# Editing a nanobody against a Cloacibacterium TonB C-terminal domain-containing protein

Target sequence: MKTISVTIFLVIFSFGFSQQNDEFKRVKMYFDSQKQLINTEFQKKYNSETNLFVKENLKKDYNYFIQKIDSVRNVAYLGALIRVKNNEGLKNINAKNEEIEFQNVQTPEFPNGIDALREKVASLFYSKGIEYCKNELNTTVSFVVDENGSITDIKAEGENISFNKQAEIAMYLISEKFTKPALQKGNAVKYAFRMPLSIKFE

Starting nanobody (VHH) sequence: EVQLVESGGGLVQAGGSLRLSCAASGFTFEVVRHGWYRQAPGKQRVVVASILGERGIFYPDSVKGRFTISRDNAKNTVYLQMNSLKPEDTAVYYCAKRFDTEDGWYHWGQGTQVTVSS

Co-folded model of the target and the binder:
């Protein structure tokens, strides 16, 4: 009598190949991980050091490494932006109008309001990647909030091309969803946003 | 471990000015973003000014041109200069910091009350 061995294959769900937005988040995760390693190493050295001159040199070295990491990350983000725009294939659609298409539509809500989104987008900028800044730069970010509250169809338009690219990169990095999608007679519908963004530079 | 202490709140007439201070203690190598937030009674806490790294500053339209955030690195202190105050600016004002590498983390002070009378 032969015993039948049943091998149960634990099928690990495939690592879903991420959508375009996930490339930005993977880049951010990789470089945040590198920064965390650097933060830990420098903090240890700083805490164990008693010579003030050496402590100041540690600060200088740290700032140099972080600036290099941020520069490389920005190159990676710009590459990701090119790839995601090519895959979307329809940048012309994203330049569409903002006009009234809604009667009786409840507008989408973002956690802590739209200024929280603006501030988060601005906080993700790599300012050294912006060519020739005035004291104030402006762009308008156009995007669609889908029926699930997800941000899609991202486009930034303004006079400064590198500023626009930073705004688009930052929008792809936003992990939060709108807490409510637009509702029309109780049904979730897509909603087109135009979000002016302004940053002062010292 | 960074501790934040706000000061400079109080009662002021509409059109007046106040300067809020936020003193921080402790040192860390991690890049820190600084901001001021406010919470009016019955409302959510919202941003009023944010320093975006070395040079960039964000203001919502409701305070742009009236409020100015600044930083004195030697004193480890962040300021909020509030001019042309309106009754709508009445709120508890919070100093905040967040780490560059971790989204959604904020270190908050206890807050300082600002009251603008008409």
């Amino acid at each position: 009598m032969k015993t039948i061995s049943v091998t149960i294959f634990l099928v690990i769900f495939s690592f879903g190949f991420s959508q375009q937005n996930d490339e930005f988040k993977r880049v951010k995760m990789y470089f945040d991980s590198q920064k965390q390693l650097i933060n830990t190493e420098f903090q240890k050295k700083y805490n164990s050091e008693t010579n003030l001159f050496v402590k100041e040199n540690l600060k200088k070295d740290y700032n140099y490494f972080i600036q290099k990491i941020d520069s490389v990350r920005n190159v990676a983000y710009l590459g990701a932006l090119i790839r995601v725009k090519n895959n979307e294939g329809l940048k012309n659609i994203n330049a569409k109008n903002e006009e009234i298409e809604f009667q009786n539509v409840q507008t989408p809500e973002f956690p802590n309001g739209i200024d929280a989104l603006r501030e988060k987008v601005a906080s993700l900028f790599y300012s050294k990647g912006i060519e020739y800044c005035k004291n104030e730069l402006n762009t308008t970010v156009s995007f669609v909030v889908d029926e699930n509250g997800s941000i899609t169809d991202i486009k930034a338009e303004g006079e400064n091309i590198s500023f626009n690219k930073q705004a688009e990169i930052a929008m792809y990095l936003i992990s939060e969803k709108f807490t409510k999608p637009a509702l029309q007679k109780g049904n979730a519908v897509k909603y087109a946003f135009r979000m002016p963004l302004s940053i002062k530079f010292e | 471990e960074v501790q934040l202490v706000e000061s400079g709140g109080g009662l002021v007439q509409a059109g007046g000015s106040l300067r809020l201070s936020c003193a921080a203690s402790g040192f860390t190598f991690e890049v820190v973003r600084h901001g001021w937030y406010r919470q009016a009674p019955g409302k959510q806490r919202v941003v009023v000014a944010s320093i975006l790294g070395e040079r960039g500053i964000f203001y919502p339209d409701s305070v742009k041109g009236r409020f100015t955030i600044s930083r004195d690195n030697a004193k480890n202190t962040v300021y909020l200069q509030m001019n042309s105050l309106k009754p709508e600016d009445t709120a508890v004002y919070y100093c905040a910091k967040r780490f560059d590498t971790e989204d959604g983390w904020y270190h908050w002070g206890q807050g300082t009350q600002v009251t603008v009378s008409s």

The site on this TonB C-terminal domain-containing protein had three main parts. A helical face, including target K28, D32, K35, N39, Q43, Y46 and Y62, met the nanobody's CDR1 and CDR3 loops. A second helical stretch, target D115 to S123, lay against binder V47, S50, L52, F58 and P60. At the target's C-terminal end, K200 and E202 formed backbone hydrogen bonds with I57 and R55 of CDR2.

All structures were computed, and every effect described is a model's prediction rather than a measurement. Residues are numbered sequentially along each chain, without an antibody numbering scheme. Each mutant was made from the running best, initially the starting design, and compared with it.

## G56I

G56I was flagged as probably looser than the running best. Binder G56, in CDR2, had only grazed target I199, K200 and F201, whereas isoleucine packed against F125, S127, I199 and F201. This largely hydrophobic patch was a reasonable chemical match, but in CDR1, F29 lost its contacts with target Q43 and Y46. The added bulk may have shifted the binder at the expense of the helical face. The edit was not kept.

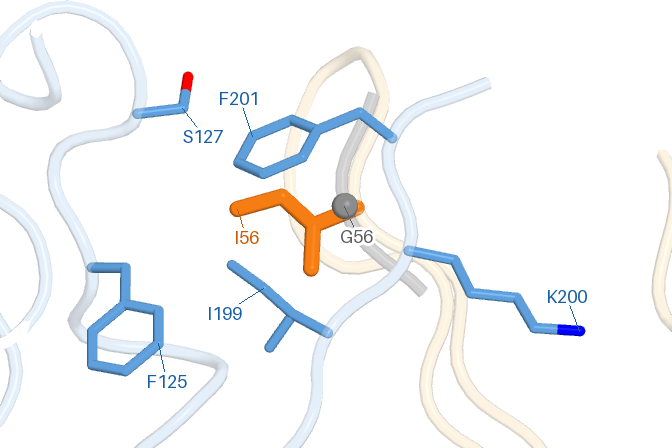
G56I beside target F125, S127, I199, K200 and F201, with the old side chain in gray, the new one in orange and target residues in blue. The close-ups each come from a single predicted structure, whose polar contacts are dashed; a bond that most other predictions lack is treated as absent in the text.

## E102V

With E102V swapped in, the nanobody ended up a weaker predicted binder. Both glutamate and valine at this CDR3 position only brushed target Q36. Elsewhere, binder F29 lost its backbone hydrogen bonds to target Q43 and Y62, and binder E30 came away from target N39. The local contacts did not explain these losses, and E102 was retained.

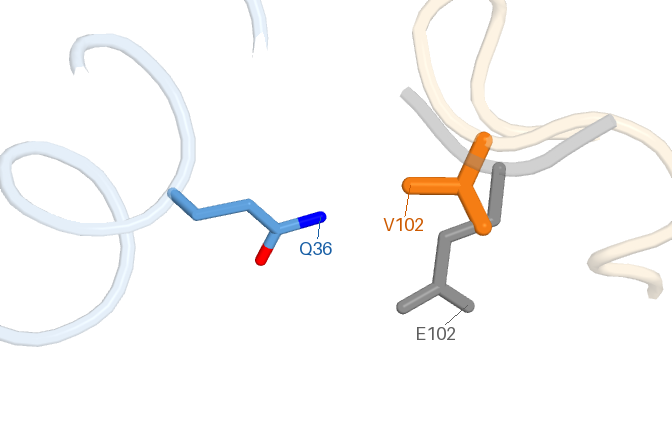
E102V beside target Q36.

## R33Y

If tested, R33Y was expected to come out far behind the running best. Binder R33, in CDR1, had hydrogen-bonded to the backbone of target S123. Tyrosine instead bonded to target E119 and lay against E119 and S123. Binder F27 and D100 gained some packing, but F29 lost its backbone bonds to target Q43 and Y62 and its contact with L58. A rigid ring may have fitted here only by displacing the rest of the loop. The edit was discarded.

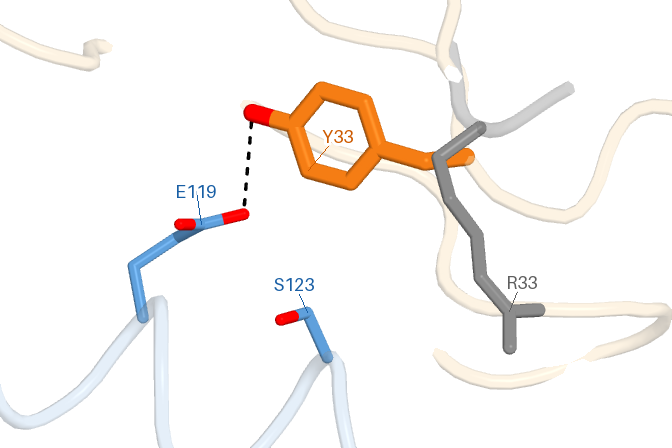
R33Y with target E119 and S123.

## E30D+L52F+F58E

E30D+L52F+F58E registered as probably far looser than the running best. Previously, binder E30 had rested on target N39, binder L52 on A122, S123 and I199, and binder F58 on R118 and E119. The mutant could not be placed reliably, so its contacts were unknown. A carboxylate near target E119 might have been repelled, or a larger ring at position 52 crowded, but no edit could be singled out. The starting design remained the running best.

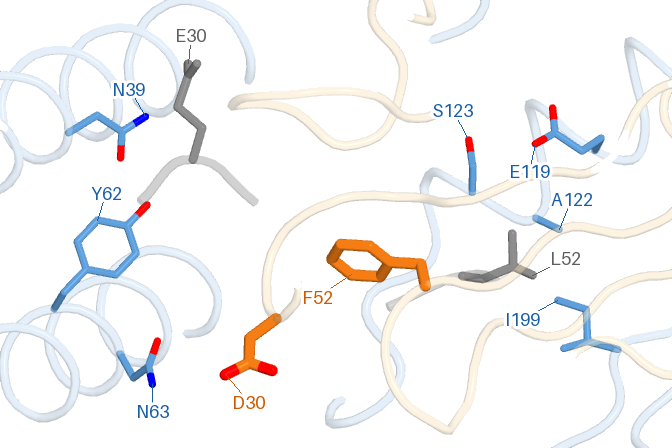
L52F and E30D, laid onto the earlier design's pose, with target N39, Y62, N63, E119, A122, S123 and I199.

## E30S+R55G+G56I

Swapping in E30S+R55G+G56I gave a stronger predicted binder. Binder S30 formed a backbone hydrogen bond to target N39, where glutamate had only packed. G55 preserved the backbone pairing with target E202, which required no side chain, and I56 again reached target F125, S127, I199 and F201. Binder E54 gained hydrogen bonds to target S127, although it also approached the like-charged D70. Binder L52 lost contact with target I199, and binder R98 lost its bonds to E119 and S123.

Because G56I alone had been unfavorable, context evidently mattered. A flexible glycine next door may have let the isoleucine settle into the patch, though E30S could also have contributed. All three edits were carried forward.

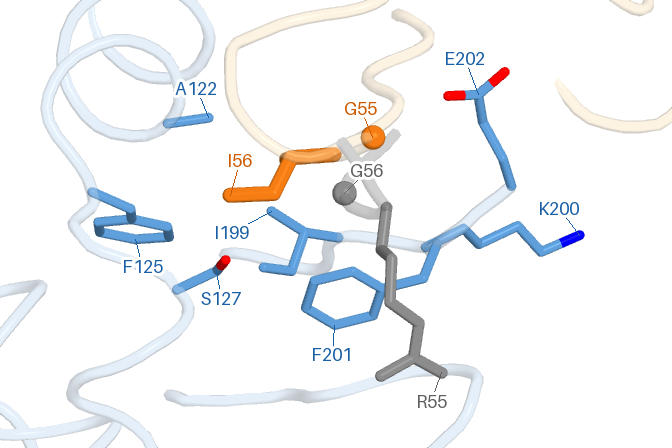
G56I and R55G with target A122, F125, S127 and I199 to E202.

## T101S

In a test, T101S was expected to finish about level with the running best. Binder T101, in CDR3, had packed against target D32 and K35, while the smaller serine only skimmed K28 and D32. Binder R98 regained its salt bridge to target E119. Either the threonine methyl group contributed little or the restored bridge offset its loss. T101 stayed.

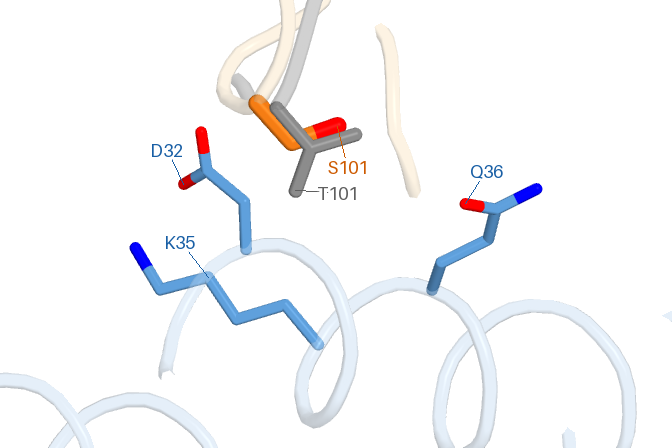
T101S with target D32, K35 and Q36.

## G55W

G55W was flagged as probably much looser than the running best. Tryptophan kept the backbone bond to target E202 and added packing against it, and binder S30 gained a hydrogen bond to target N39. However, binder E54 lost its bond to the backbone of target S127 while leaving D70, and binder F29 lost its bond to target Q43. This suggested that room or backbone freedom at position 55 mattered more than extra contact. G55 was retained.

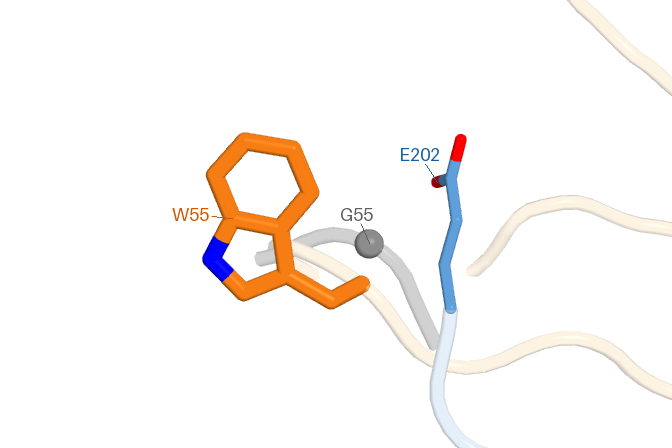
G55W beside target E202.

## F27Y+E54G

With F27Y+E54G in place, the nanobody became a stronger binder in the prediction. Binder F27 had packed against target Y46 and K59 and made a backbone bond to Q43, whereas tyrosine held no lasting contact. Binder F29 also withdrew from target F42 and Q43. In CDR2, glycine gave up the hydrogen bonds from E54 to target S127 and only lightly touched S127 and F201, but it removed a negative charge near target D70. Framework Y37 gained packing against target E119.

Relief of charge repulsion or a more pliable CDR2 may have outweighed the lost contacts, although neither edit was examined alone. Both were carried forward.

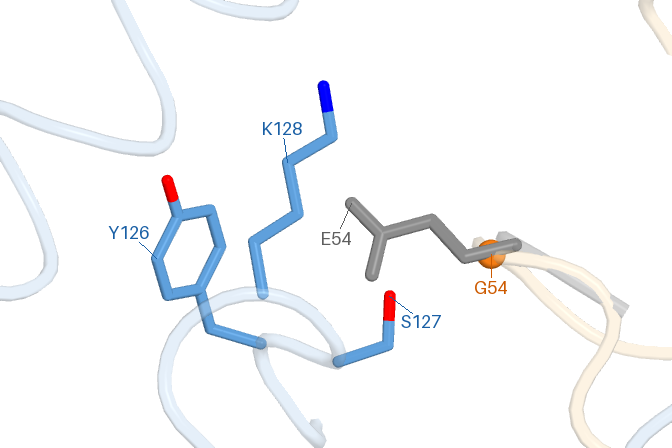
E54G with target Y126, S127 and K128.

## R98G

If tested, R98G was expected to come out roughly even with the running best. In that design, binder R98 of CDR3 hydrogen-bonded to target S123. Glycine made no stable contact, and binder Y37 lost its packing against target E119. The arginine's bond therefore appeared dispensable, as polar contacts can be when water competes for both partners. The edit was not adopted.

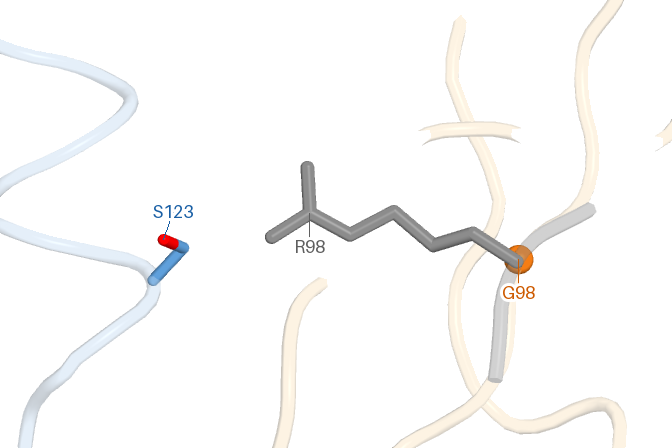
R98G beside target S123.

## F58V+Y106F

F58V+Y106F registered as probably far looser than the running best. Valine still touched target R118 and E119, as F58 had, and also reached A122, while binder D61 gained a salt bridge to R118. Binder F106 lost the tyrosine's marginal contact with target E119, and binder Y37 lost both its hydrogen bond and its packing there. The small valine may have covered this helix less well than an aromatic ring, or the polar contacts around E119 may have suffered. The two effects could not be separated, and neither edit was kept.

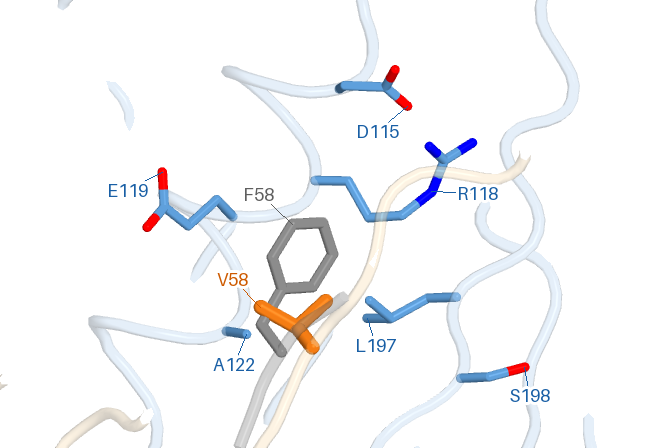
F58V with target D115, R118, E119, A122, L197 and S198.

## V32Y+I56V+T101F

Swapping in V32Y+I56V+T101F left predicted binding much like that of the running best. Binder V32 had made no steady contact, whereas tyrosine hydrogen-bonded to target N39 and Q43. Binder F101 spread over target D32, K35 and Q36, where threonine had touched only K35. The shorter V56 held target I199 and F201 but lost F125 and S127. Binder T28 gained contact with target K59, and binder D103 lost its salt bridge to target K28. Gains and losses may have cancelled, and the running best was unchanged.

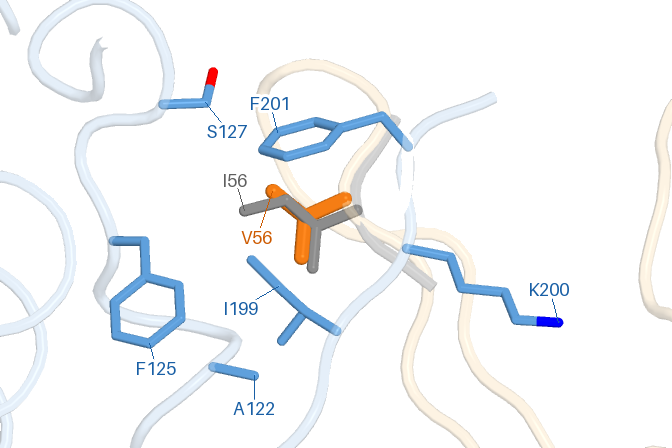
I56V with target A122, F125, S127, I199, K200 and F201.

## R33P+I56V

In a test, R33P+I56V was expected to finish about level with the running best. Proline removed the hydrogen bond from binder R33 to the backbone of target S123, and V56 again kept only target I199 and F201. Neither loss seemed costly in this pairing. By inference, the earlier R33Y penalty owed more to introducing tyrosine than to removing arginine. Neither edit was carried forward.

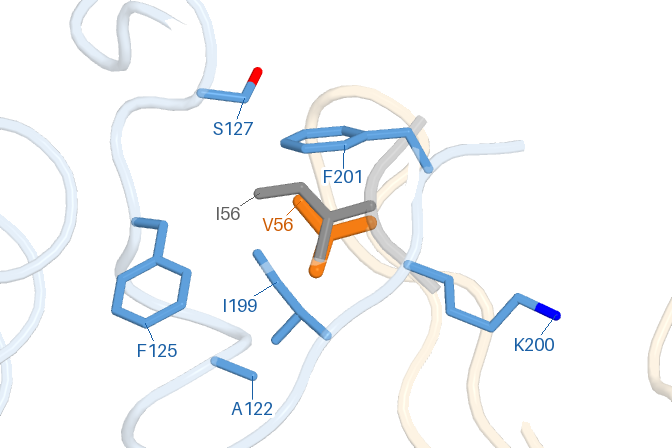
I56V in the R33P+I56V mutant, with target A122, F125, S127 and I199 to F201.

## G55Y+I57Q

G55Y+I57Q was flagged as probably much looser than the running best. Binder G55 and I57 had paired with the backbone of target E202 and K200, respectively, and the isoleucine side chain had lain against both. No dependable binding geometry emerged for the mutant. As with G55W, an aromatic residue at position 55 may have disturbed the loop, though loss of the strand-favoring isoleucine could also have mattered. Both edits were dropped.

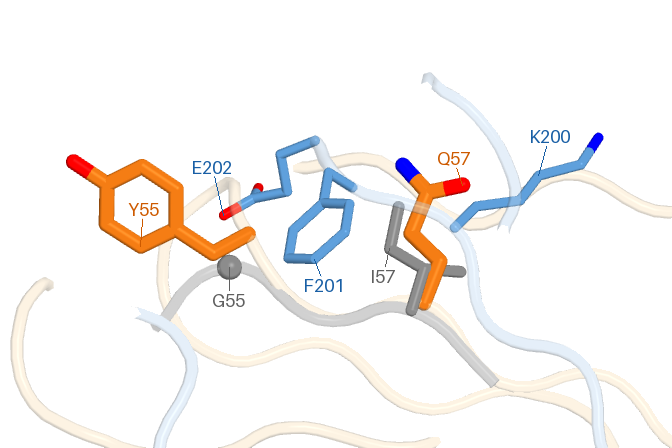
G55Y and I57Q, laid onto the earlier design's pose, with target K200, F201 and E202.

## R33T+I56F

With R33T+I56F swapped in, the nanobody ended up a far weaker predicted binder. Threonine lost the arginine's bond to target S123. Phenylalanine retained all the partners of I56 and extended to target I130 and L137, while binder F58 gained contact with target I199. The contacts alone did not explain so large a decline. Since R33 had been replaceable in R33P+I56V, an oversized ring at position 56 was a plausible cause, but an effect specific to threonine was not excluded. The pair was discarded.

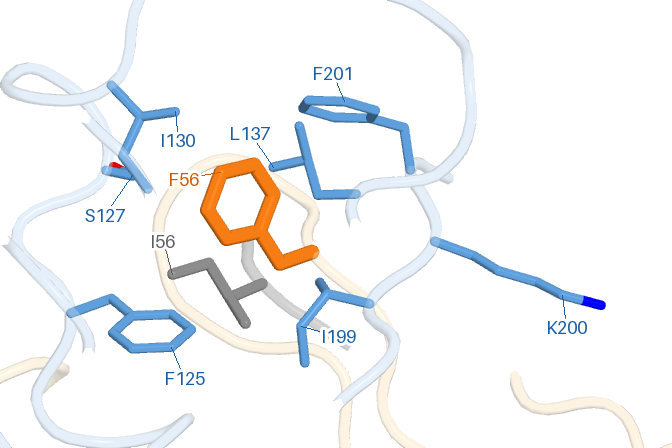
I56F with target F125, S127, I130, L137, I199, K200 and F201.

## T101F

If tested, T101F was expected to come out ahead of the running best. Binder T101 had touched only target K35, whereas phenylalanine lay across D32, K35, Q36 and N39. Although polar, these residues offer methylene groups along one helical face, and the ring probably used that surface. Binder F99 gained packing against target N39 and binder Y59 against target K200, while binder Y37 lost its packing on target E119. The gain from this isolated edit suggested that V32Y, I56V or both had masked it earlier. T101F was kept.

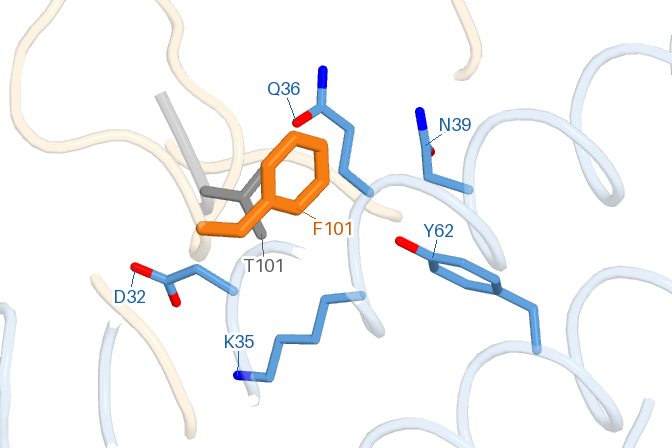
T101F with target D32, K35, Q36, N39 and Y62.

## F27Y+E30S+E54G+R55G+G56I+T101F

The best design overall combined these six edits. It was predicted to bind far better than the starting nanobody, and its interface was modelled with confidence.

Final sequence: EVQLVESGGGLVQAGGSLRLSCAASGYTFSVVRHGWYRQAPGKQRVVVASILGGGIIFYPDSVKGRFTISRDNAKNTVYLQMNSLKPEDTAVYYCAKRFDFEDGWYHWGQGTQVTVSS

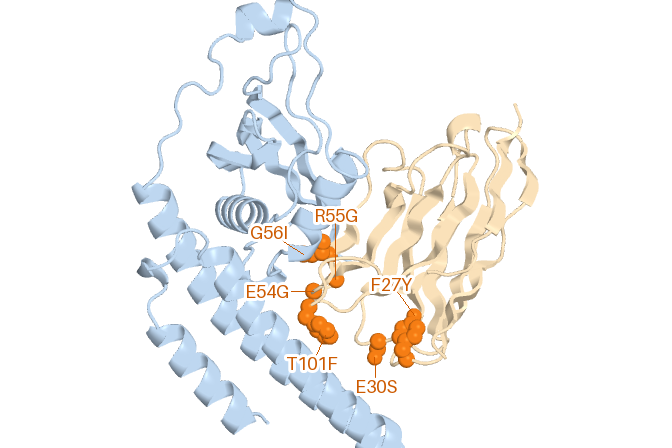
The final complex, with the target in pale blue, the binder in pale orange and side chains that differ from the start as orange spheres.

## What the predictions favored

At the target's C-terminal end, the predictions favored backbone pairing of binder G55 and I57 with target E202 and K200, beside a medium-sized aliphatic residue at position 56 facing target I199 and F201. Isoleucine served there as part of a combination that included G55, and valine appeared tolerable. Glycine at position 54 left no acidic side chain there to approach target D70.

Around target R118 to S123, the favored designs kept aromatic F58, aliphatic V47 and L52, and the hydroxyl groups of S50 and Y37, which bonded to target E119 in the final model. Support for these came from contacts and combined edits only. On the helical face, the predictions preferred phenylalanine at binder position 101, with D100 and D103 forming salt bridges to target K35 and K28. The hydrogen bonds of binder R33 and R98, and the original contacts of F27, appeared dispensable.

The predictions disfavored tyrosine at binder position 33, tryptophan at 55 and valine at 102. They also disfavored combinations that replaced F58 or placed an aromatic ring at 55 or 56. Added contact was thus an unreliable guide by itself: a ring improved predicted binding against the helix at position 101, whereas every mutant that introduced one into CDR2 fell far behind.